# Designing a minibinder against alkyl hydroperoxide reductase subunit F

The surface this binder covers on bacterial alkyl hydroperoxide reductase subunit F runs from the N-terminal helix, across a glycine-rich loop, to a rim with charged and polar side chains. The 86-residue binder lays its third helix along it, with its second helix at one edge. All structures and binding effects here are computed, not measured.

Target sequence: MALFEEKIQQQLKEILKSMKEEVTIVNFTQEIECPMCRETRLFVEEIGSLSEKLKVKVYNFVTDKEIAMRYKIDKIPAIALLDKDEKDYGIRFYGLPGGYEINSFLGAILELSGKREPIPDELMKRIKSIDRDIHIQVFVSLGCPHCPAAVSTAHRLAMENEHITADMIDANNFVPLSQKYNVTGVPKIVFNDKFELIGAHPLNTFLDVIDRLKDYGINID

Starting binder: EENFLEAIDEAMELMEEIKELLRDGDDDFDDDDFDEEMKEADKAFSKVVKAYAENGSDEDEELYRRFMLAYQIMVIAVNMYFHSKQ

Structure prediction before any mutation:
């Protein structure tokens, strides 16, 4: 069953034509007790059908538990993106990446396919110097036009440094988690459960917060 | 429950207005006015989410899921409309 009208399908196909290499979309789902899992799978499968360079793999969160654990998936619906060599950079979408998040979803696909925007050398040196595990959670609302920029920035950091993992989290789909982090405005960006940003911010601001985590780690007993 | 159904009705009405604007999208209309309509729809969407969390029943789940998907598809259509004007 098609989710998108023919006009929208053609626009999505046109965007995906700019992919250079293959990308694999990995969807973790379950048939029961998972709001939006069925809808997310339909979404992923339809997007995947729009390009021969997209592959889709669907796993059951429970019966394929070993695979879910390998990708460190702890909530569903979940999407991971892999490059042409099936390398996992730690890029995650938790929830259906619909609404305005179609932009961060397509953006991540294009970047993993080989279409990455250049980063100034100074900032790239800062990214590559990160030697601690960083987990970035970007809480969004799917109707938030400024949220995709924050998601894409976090995902790009994960692409450039193996110590960084980055999640888009639909705040309306994961309500208890959103309450835990007191998400009252979006985007809300949480770094290692310790520091946060509210609103869209440039890459250098993400790096400034990550630098504070270095200080935090030195001062923690 | 009554708050949930009222929130759904309000959100659906705003969604239909936006869908009509997209059908007439060859007409030249102000992007700022469109942003205001989307802001109102996002507010209504948030009310639905809150009402379901506070007052939703198991019987409301199917309607809630259908609404959630429809809203997301509408916002994608809005986004693609602006891409096509590039």
């Amino acid at each position: 069953m098609a989710l998108f009208e023919e006009k929208i399908q053609q626009q999505l196909k046109e965007i995906l034509k700019s992919m250079k290499e293959e990308v694999t979309i990995v969807n973790f789902t379950q048939e029961i007790e998972c709001p939006m899992c069925r809808e997310t799978r339909l979404f992923v499968e339809e997007i995947g059908s729009l390009s021969e360079k997209l592959k889709v793999k669907v796993y059951n969160f429970v019966t394929d538990k070993e695979i879910a654990m390998r990708y460190k998936i702890d909530k569903i619906p979940a999407i991971a993106l892999l490059d042409k060599d099936e390398k996992d950079y730690g890029i995650r979408f938790y929830g259906l990446p619909g609404g305005y998040e179609i932009n961060s979803f397509l953006g991540a696909i294009l970047e993993l396919s080989g279409k990455r925007e250049p980063i100034p050398d100074e900032l790239m040196k800062r990214i590559k110097s990160i030697d601690r595990d960083i987990h970035i959670q970007v809480f969004v609302s799917l109707g938030c036009p400024h949220c995709p920029a924050a998601v894409s920035t976090a995902h790009r950091l994960a692409m450039e440094n193996e110590h960084i993992t980055a999640d888009m989290i639909d705040a309306n789909n994961f309500v208890p988690l959103s309450q835990k982090y007191n998400v009252t405005g979006v985007p809300k960006i949480v770094f290692n459960d310790k520091f946060e940003l509210i609103g869209a911010h440039p890459l250098n601001t993400f790096l400034d917060v990550i630098d504070r985590l270095k200080d935090y780690g030195i001062n923690i007993d | 429950e009554e708050n949930f159904l009222e929130a759904i009705d309000e959100a659906m009405e705003l969604m239909e207005e936006i869908k009509e604007l997209l059908r007439d999208g060859d007409d030249d209309f102000d992007d700022d006015d469109f942003d205001e309509e989307m802001k109102e729809a996002d507010k209504a969407f948030s009310k639905v989410v809150k009402a379901y969390a506070e007052n939703g029943s198991d019987e409301d789940e199917e309607l809630y899921r259908r609404f959630m998907l429809a809203y997301q598809i509408m916002v994608i259509a809005v986004n693609m409309y602006f891409h096509s004007k590039q």

Every edit is to the binder. Each variant is built on the running best and compared with it.

## Helix 3 along the glycine-rich loop

The first variant combines D42->N, L69->V, A77->I and M80->N, and predicted affinity decreases sharply. Originally, binder L69 lies against target L3 and E39, while M80 reaches target I8, Q11, L12 and I15. Trimming those nonpolar side chains may be costly, but the variant yields no reliable complex, so the cause stays open.

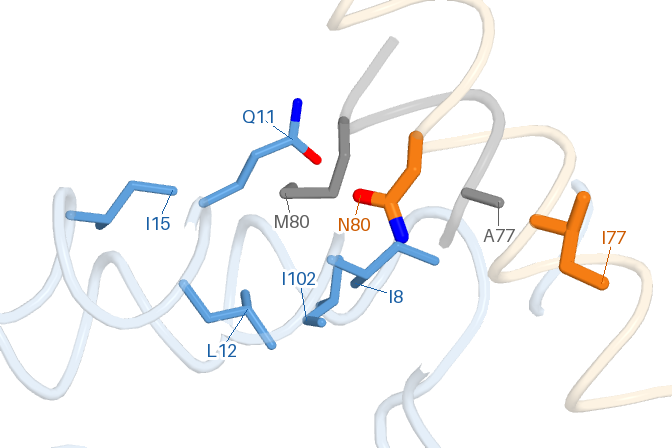
M80->N and A77->I near target I8, Q11, L12 and I15, with old side chains gray, new ones orange and target residues blue. Here and below, any dashes link polar atoms that lie close in one sampled model; only those that persist from model to model count as bonds in the text.

With I76->T alone, the binder is predicted to bind much more tightly. Isoleucine touches target F4, G98, G99 and I102. Threonine keeps F4 and hydrogen bonds to the G99 backbone, as binder N79 now does too. Glycine leaves its backbone accessible, which probably suits a small side chain offering both a methyl and a hydroxyl. This becomes the running best.

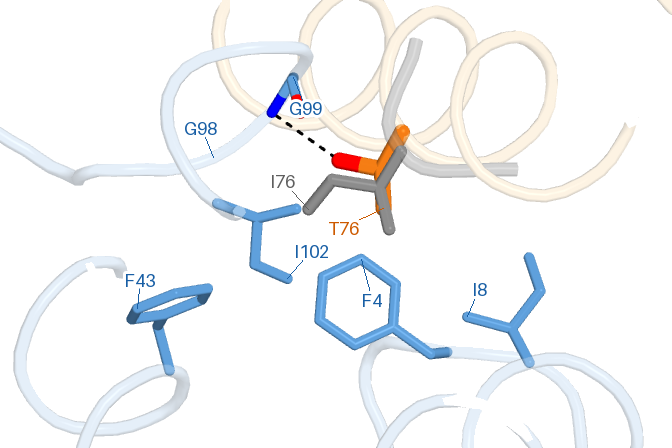
I76->T among target F4, G98, G99 and I102.

Making V49->I, M68->H, L69->W and N79->L together is predicted to diminish binding greatly. The binder shifts: H68 only grazes target M36, W69 loses target E39, and L79 cannot make asparagine's hydrogen bonds to target G99 and N103. Even the unedited T76 loses its bond to G99. The bulky tryptophan could be displacing the helix, though no edit is isolated.

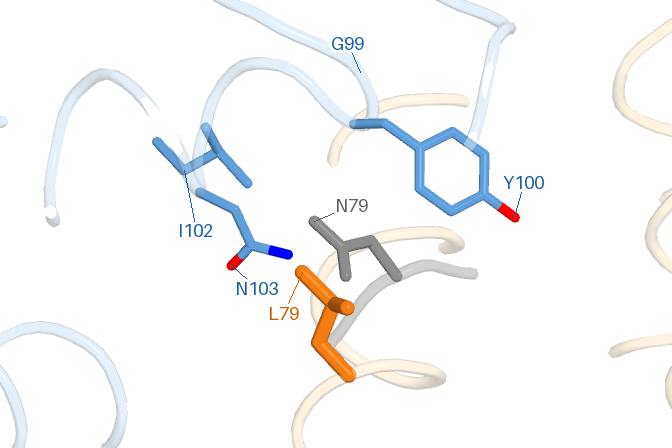
N79->L beside target G99, Y100, I102 and N103.

## The charged rim and the two ends of the interface

E61->Y leaves predicted affinity about where it is. The glutamate has no steady partner, whereas tyrosine rests against target P35, and binder D42 gains a hydrogen bond to target S141. These peripheral additions seem to be worth little, and the edit is not kept.

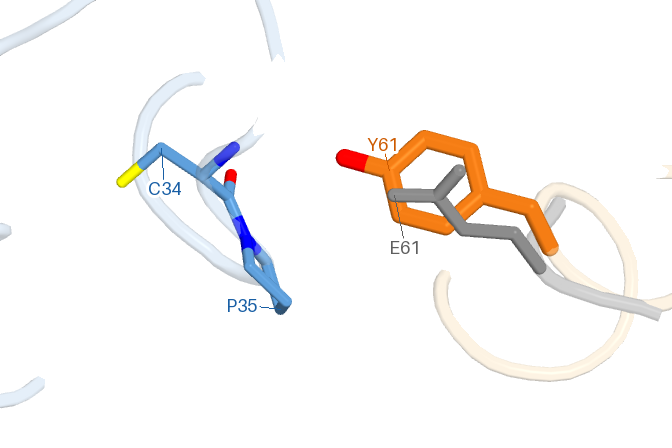
E61->Y next to target C34 and P35.

The modelled interaction gets far weaker with D42->Y, E62->T, R65->K and N79->D. In the running best, binder E62 and R65 form salt bridges with target R38 and E39 respectively. Threonine cannot replace the first, and aspartate at 79 cannot donate a hydrogen bond to the target's G99 backbone. Either might matter, but no trustworthy placement emerges to show the new contacts.

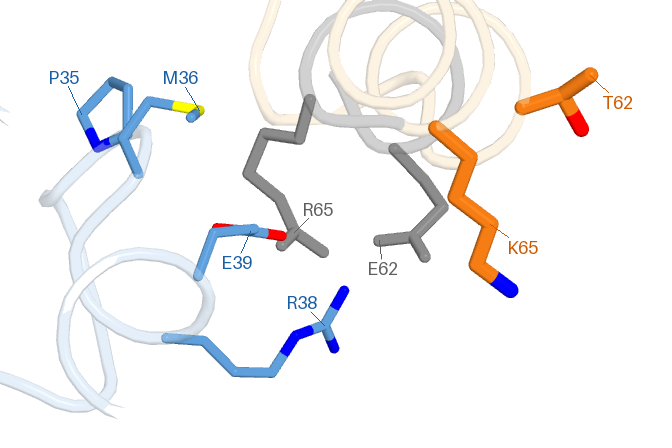
R65->K and E62->T near target P35, R38 and E39, with the variant laid over the earlier design's position.

For E62->W, R65->Y, I73->Y and N79->L, the predicted effect is negative. Y65 touches target P35 and M36 and hydrogen bonds to the N173 backbone, while Y73 adds target F4 and a bond to the L3 backbone. However, both rim salt bridges disappear, W62 finds no lasting partner, and L79 retains only target Y100. The new aromatic contacts apparently do not make up for the losses.

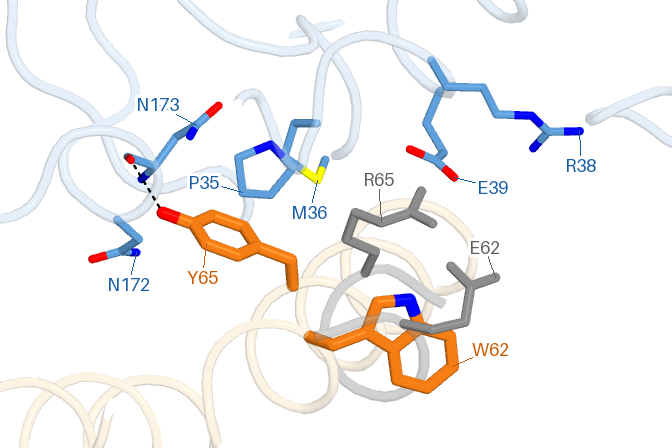
R65->Y and E62->W by target P35, M36, R38, E39 and N173.

A variant carrying D42->L, N79->R, M80->I and S84->N is predicted to bind much more weakly. Binder D42 and S84 barely reach the target beforehand, but N79 sits against target G99, Y100 and N103, and M80 against I8 and Q11. A long charged residue beside a branched one may fit poorly here, although without a dependable model that is a guess.

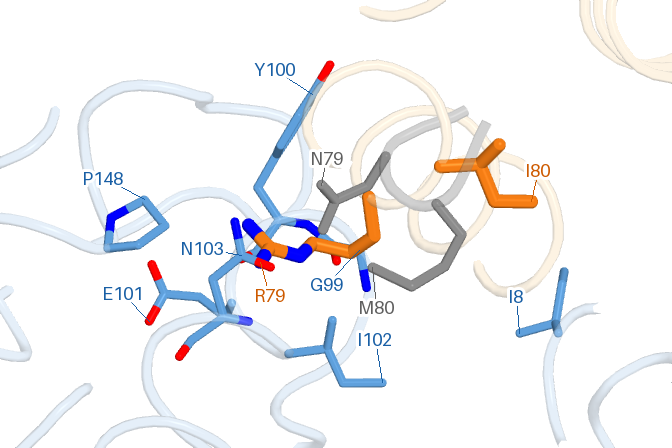
N79->R and M80->I near target I8, G99, Y100 and N103, with the variant superimposed on the earlier design's position.

On its own, N79->V makes no appreciable difference to predicted binding. Valine gives up the hydrogen bonds to target G99 and N103, keeps Y100 and adds I102, while binder H83 bonds to N103. Compact nonpolar contact can apparently stand in for asparagine's bonds, so their loss alone is unlikely to explain the earlier variants. N79 stays.

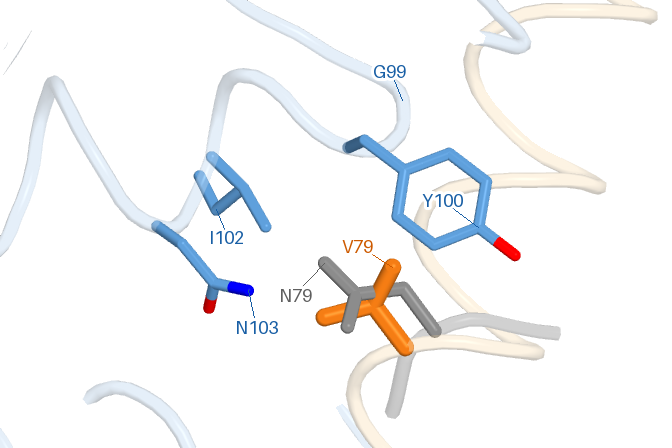
N79->V among target G99, Y100, I102 and N103.

Predicted affinity decreases steeply with the single edit Y64->H. Tyrosine only brushes target N172, whereas histidine hydrogen bonds to target R38 and E39 in a different docking arrangement. Those bonds therefore come at the expense of the original fit. The tyrosine may help shape the binder, but its slight target contact does not explain so large an effect.

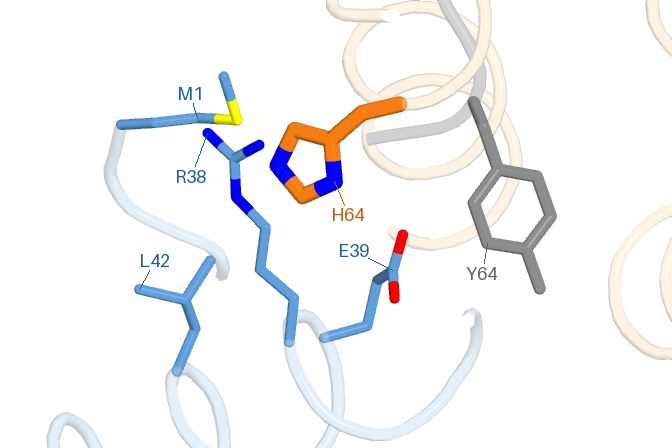
Y64->H near target R38 and E39, with the old binder laid over the new arrangement.

Next come Y64->I, I73->V, V75->L and M80->T, which are predicted to diminish binding severely. Besides replacing Y64, they shorten the residues facing target L3 (position 73) and target I8 and Q11 (position 80). They also enlarge V75, which nestles against target G99, Y100 and G143. Crowding and lost contact are both plausible, but the complex is too uncertain to distinguish them.

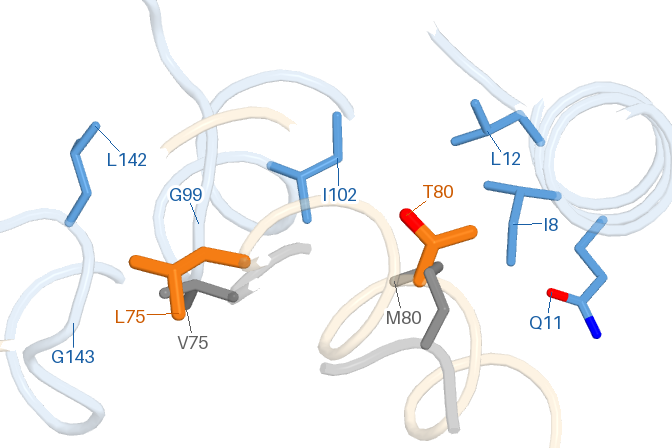
M80->T and V75->L near target I8, Q11, G99 and G143.

## The N172 loop and the middle of the site

F45->M, in helix 2, is predicted to boost binding. Both side chains lie against target N172, and the flexible methionine may settle there more easily than a rigid ring. Binder D42 gains a hydrogen bond to target S141, but that also appears with E61->Y to no benefit, so the contacts do not really explain the gain. M45 joins the running best.

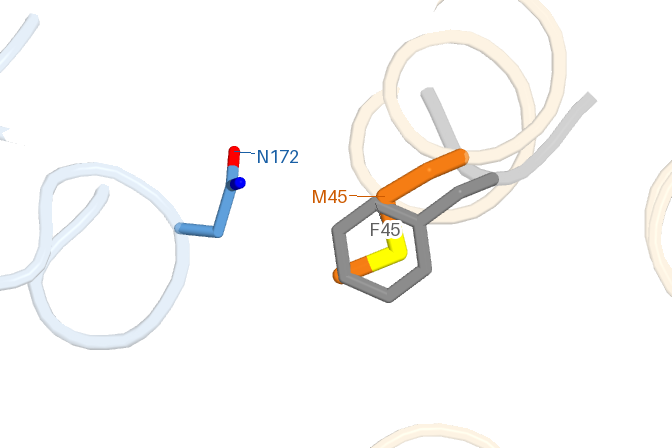
F45->M against target N172.

When T76->I restores the starting residue, the modelled interaction gets weaker. Isoleucine regains target G98 and I102 but lacks the hydroxyl that bonds to G99. Binder Q72 also rearranges, and V75 loses target G143. This supports the inference that a small hydrogen bonding residue suits the spot better than extra nonpolar surface, and T76 remains.

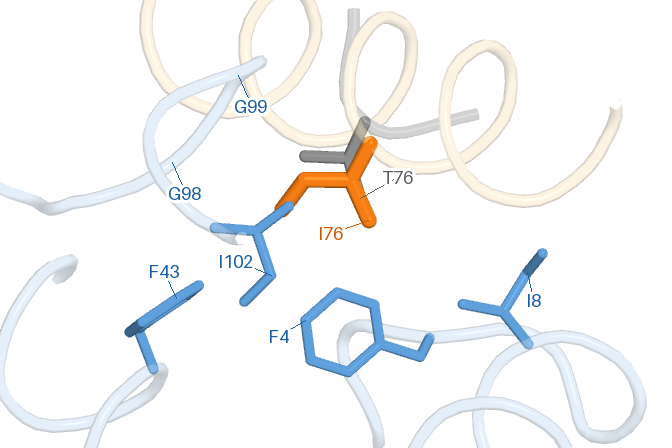
T76->I beside target F4, G98, G99 and I102.

The set E61->D, Y64->E, Q72->T and N79->R is predicted to bind more weakly. The binder docks differently, with E64 pairing with target R38 but also sitting near the like-charged E39. T72 leaves target L96 and G99 for L3 and F4, and R79 reaches over to target I8, Q11 and L12. As with Y64->H, new polar contacts accompany a rearranged interface, though here the responsible edit is unknown.

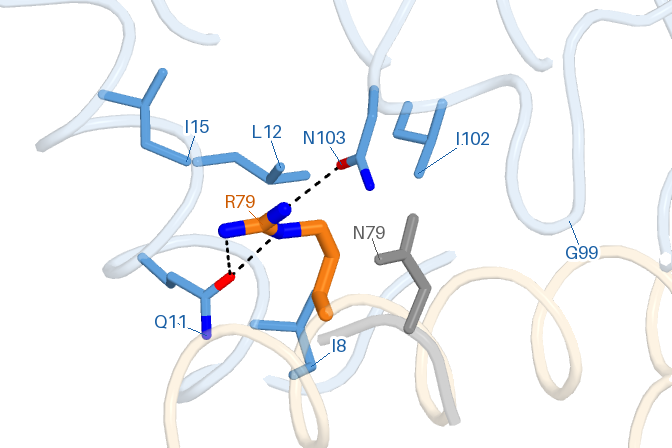
N79->R near target I8, Q11, L12, I102 and N103.

With E61->R, R65->I, M68->Y and Q72->I, predicted affinity increases. R61 has no steady partner. I65 keeps contact with target P35 and E39, losing the salt bridge but also the nearby like charge of target R38. Y68 still covers target M36, while adding N172 and a hydrogen bond to D170. I72 trades glutamine's contact with target F4 and bond to G99 for a nonpolar fit against L96, G98 and L142. A better-filled interface is a reasonable explanation, though no single edit can take the credit. All four are carried forward.

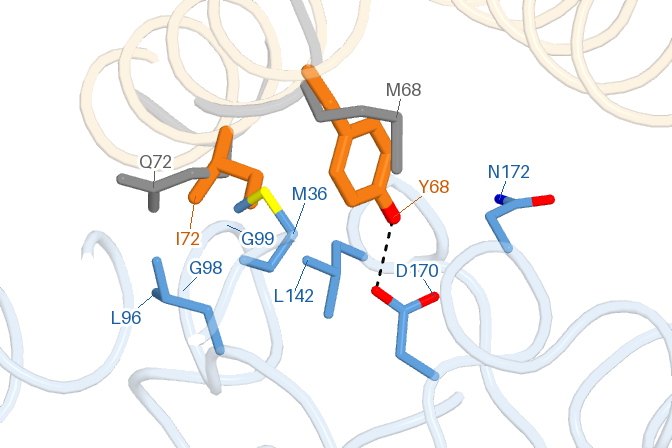
Q72->I and M68->Y among target M36, L96, G98, L142, D170 and N172.

## Helix 2 and the target's N-terminal edge

The predicted effect of V49->I is negative. Isoleucine touches target N172 just as valine does, but binder M45 loses its own contact there. The extra carbon may crowd a spot that the two residues share. This edit also belongs to the earlier variant with L69->W, whose helix shifts, and again it is not kept.

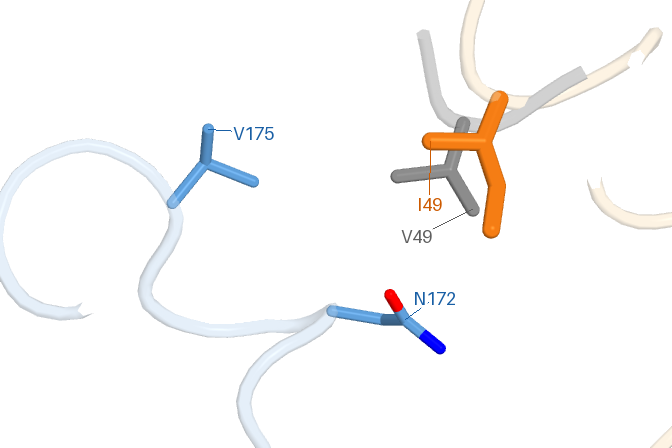
V49->I beside target N172 and V175.

Modelled binding is essentially unchanged by S46->T. Neither side chain makes lasting contact with the target, so the added methyl presumably has nothing to work with. Serine stays.

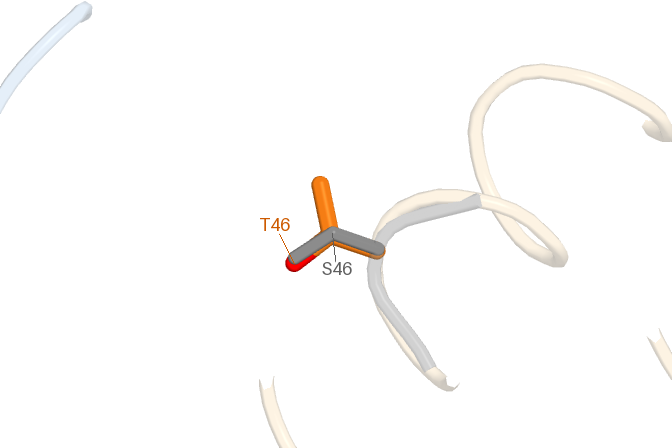
S46->T, with no target residue close enough to be drawn.

I73->L is predicted to bind about as tightly as the running best. Isoleucine skims target L3 and F4, and leucine meets them more fully. The closer contact brings no clear return, suggesting that this edge accepts either shape, and I73 is retained.

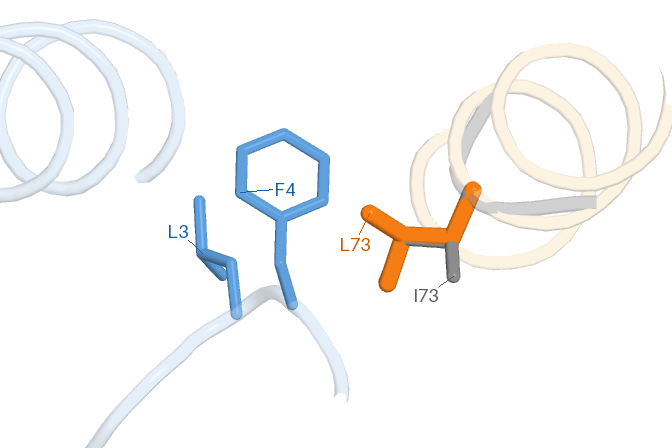
I73->L next to target L3 and F4.

## The complete interface

The best design overall carries F45->M, E61->R, R65->I, M68->Y, Q72->I and I76->T. It is predicted to bind much more tightly than the starting binder, with a confidently modelled interface.

Final binder: EENFLEAIDEAMELMEEIKELLRDGDDDFDDDDFDEEMKEADKAMSKVVKAYAENGSDEDRELYIRFYLAYIIMVTAVNMYFHSKQ

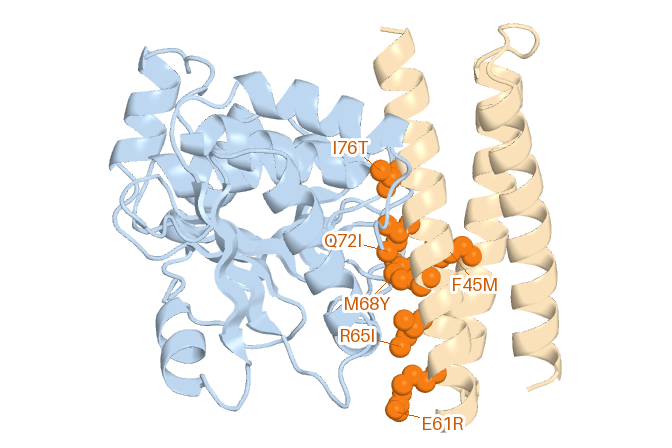
The whole final complex, with the target pale blue, the binder pale orange and side chains that differ from the start as orange spheres.

The predictions favor a largely nonpolar helix 3 with a few well-placed hydrogen bonds. The clearest preference is for threonine at binder position 76, touching target F4 and bonding to the G99 backbone. Around it, L69 meets target L3 and E39, V75 fits against target G99, Y100 and G143, and M80 and H83 cover the target's first helix, although none of these is tested alone. Isoleucines at 65 and 72, with a tyrosine at 68 reaching target D170, are favored as a group alongside R61. On helix 2, methionine at 45 and the small valine at 49 suit target N172.

Binder position 79 accepts asparagine or valine, 73 isoleucine or leucine, and 46 serine or threonine. The predictions argue against isoleucine at 76 or 49 and against histidine at 64. Every variant replacing Y64 or M80 fares worse, though mostly alongside other edits, so both are safest left alone. Extra contacts at the edges offer little predicted benefit, and new polar bonds deserve suspicion when the binder has to move to make them.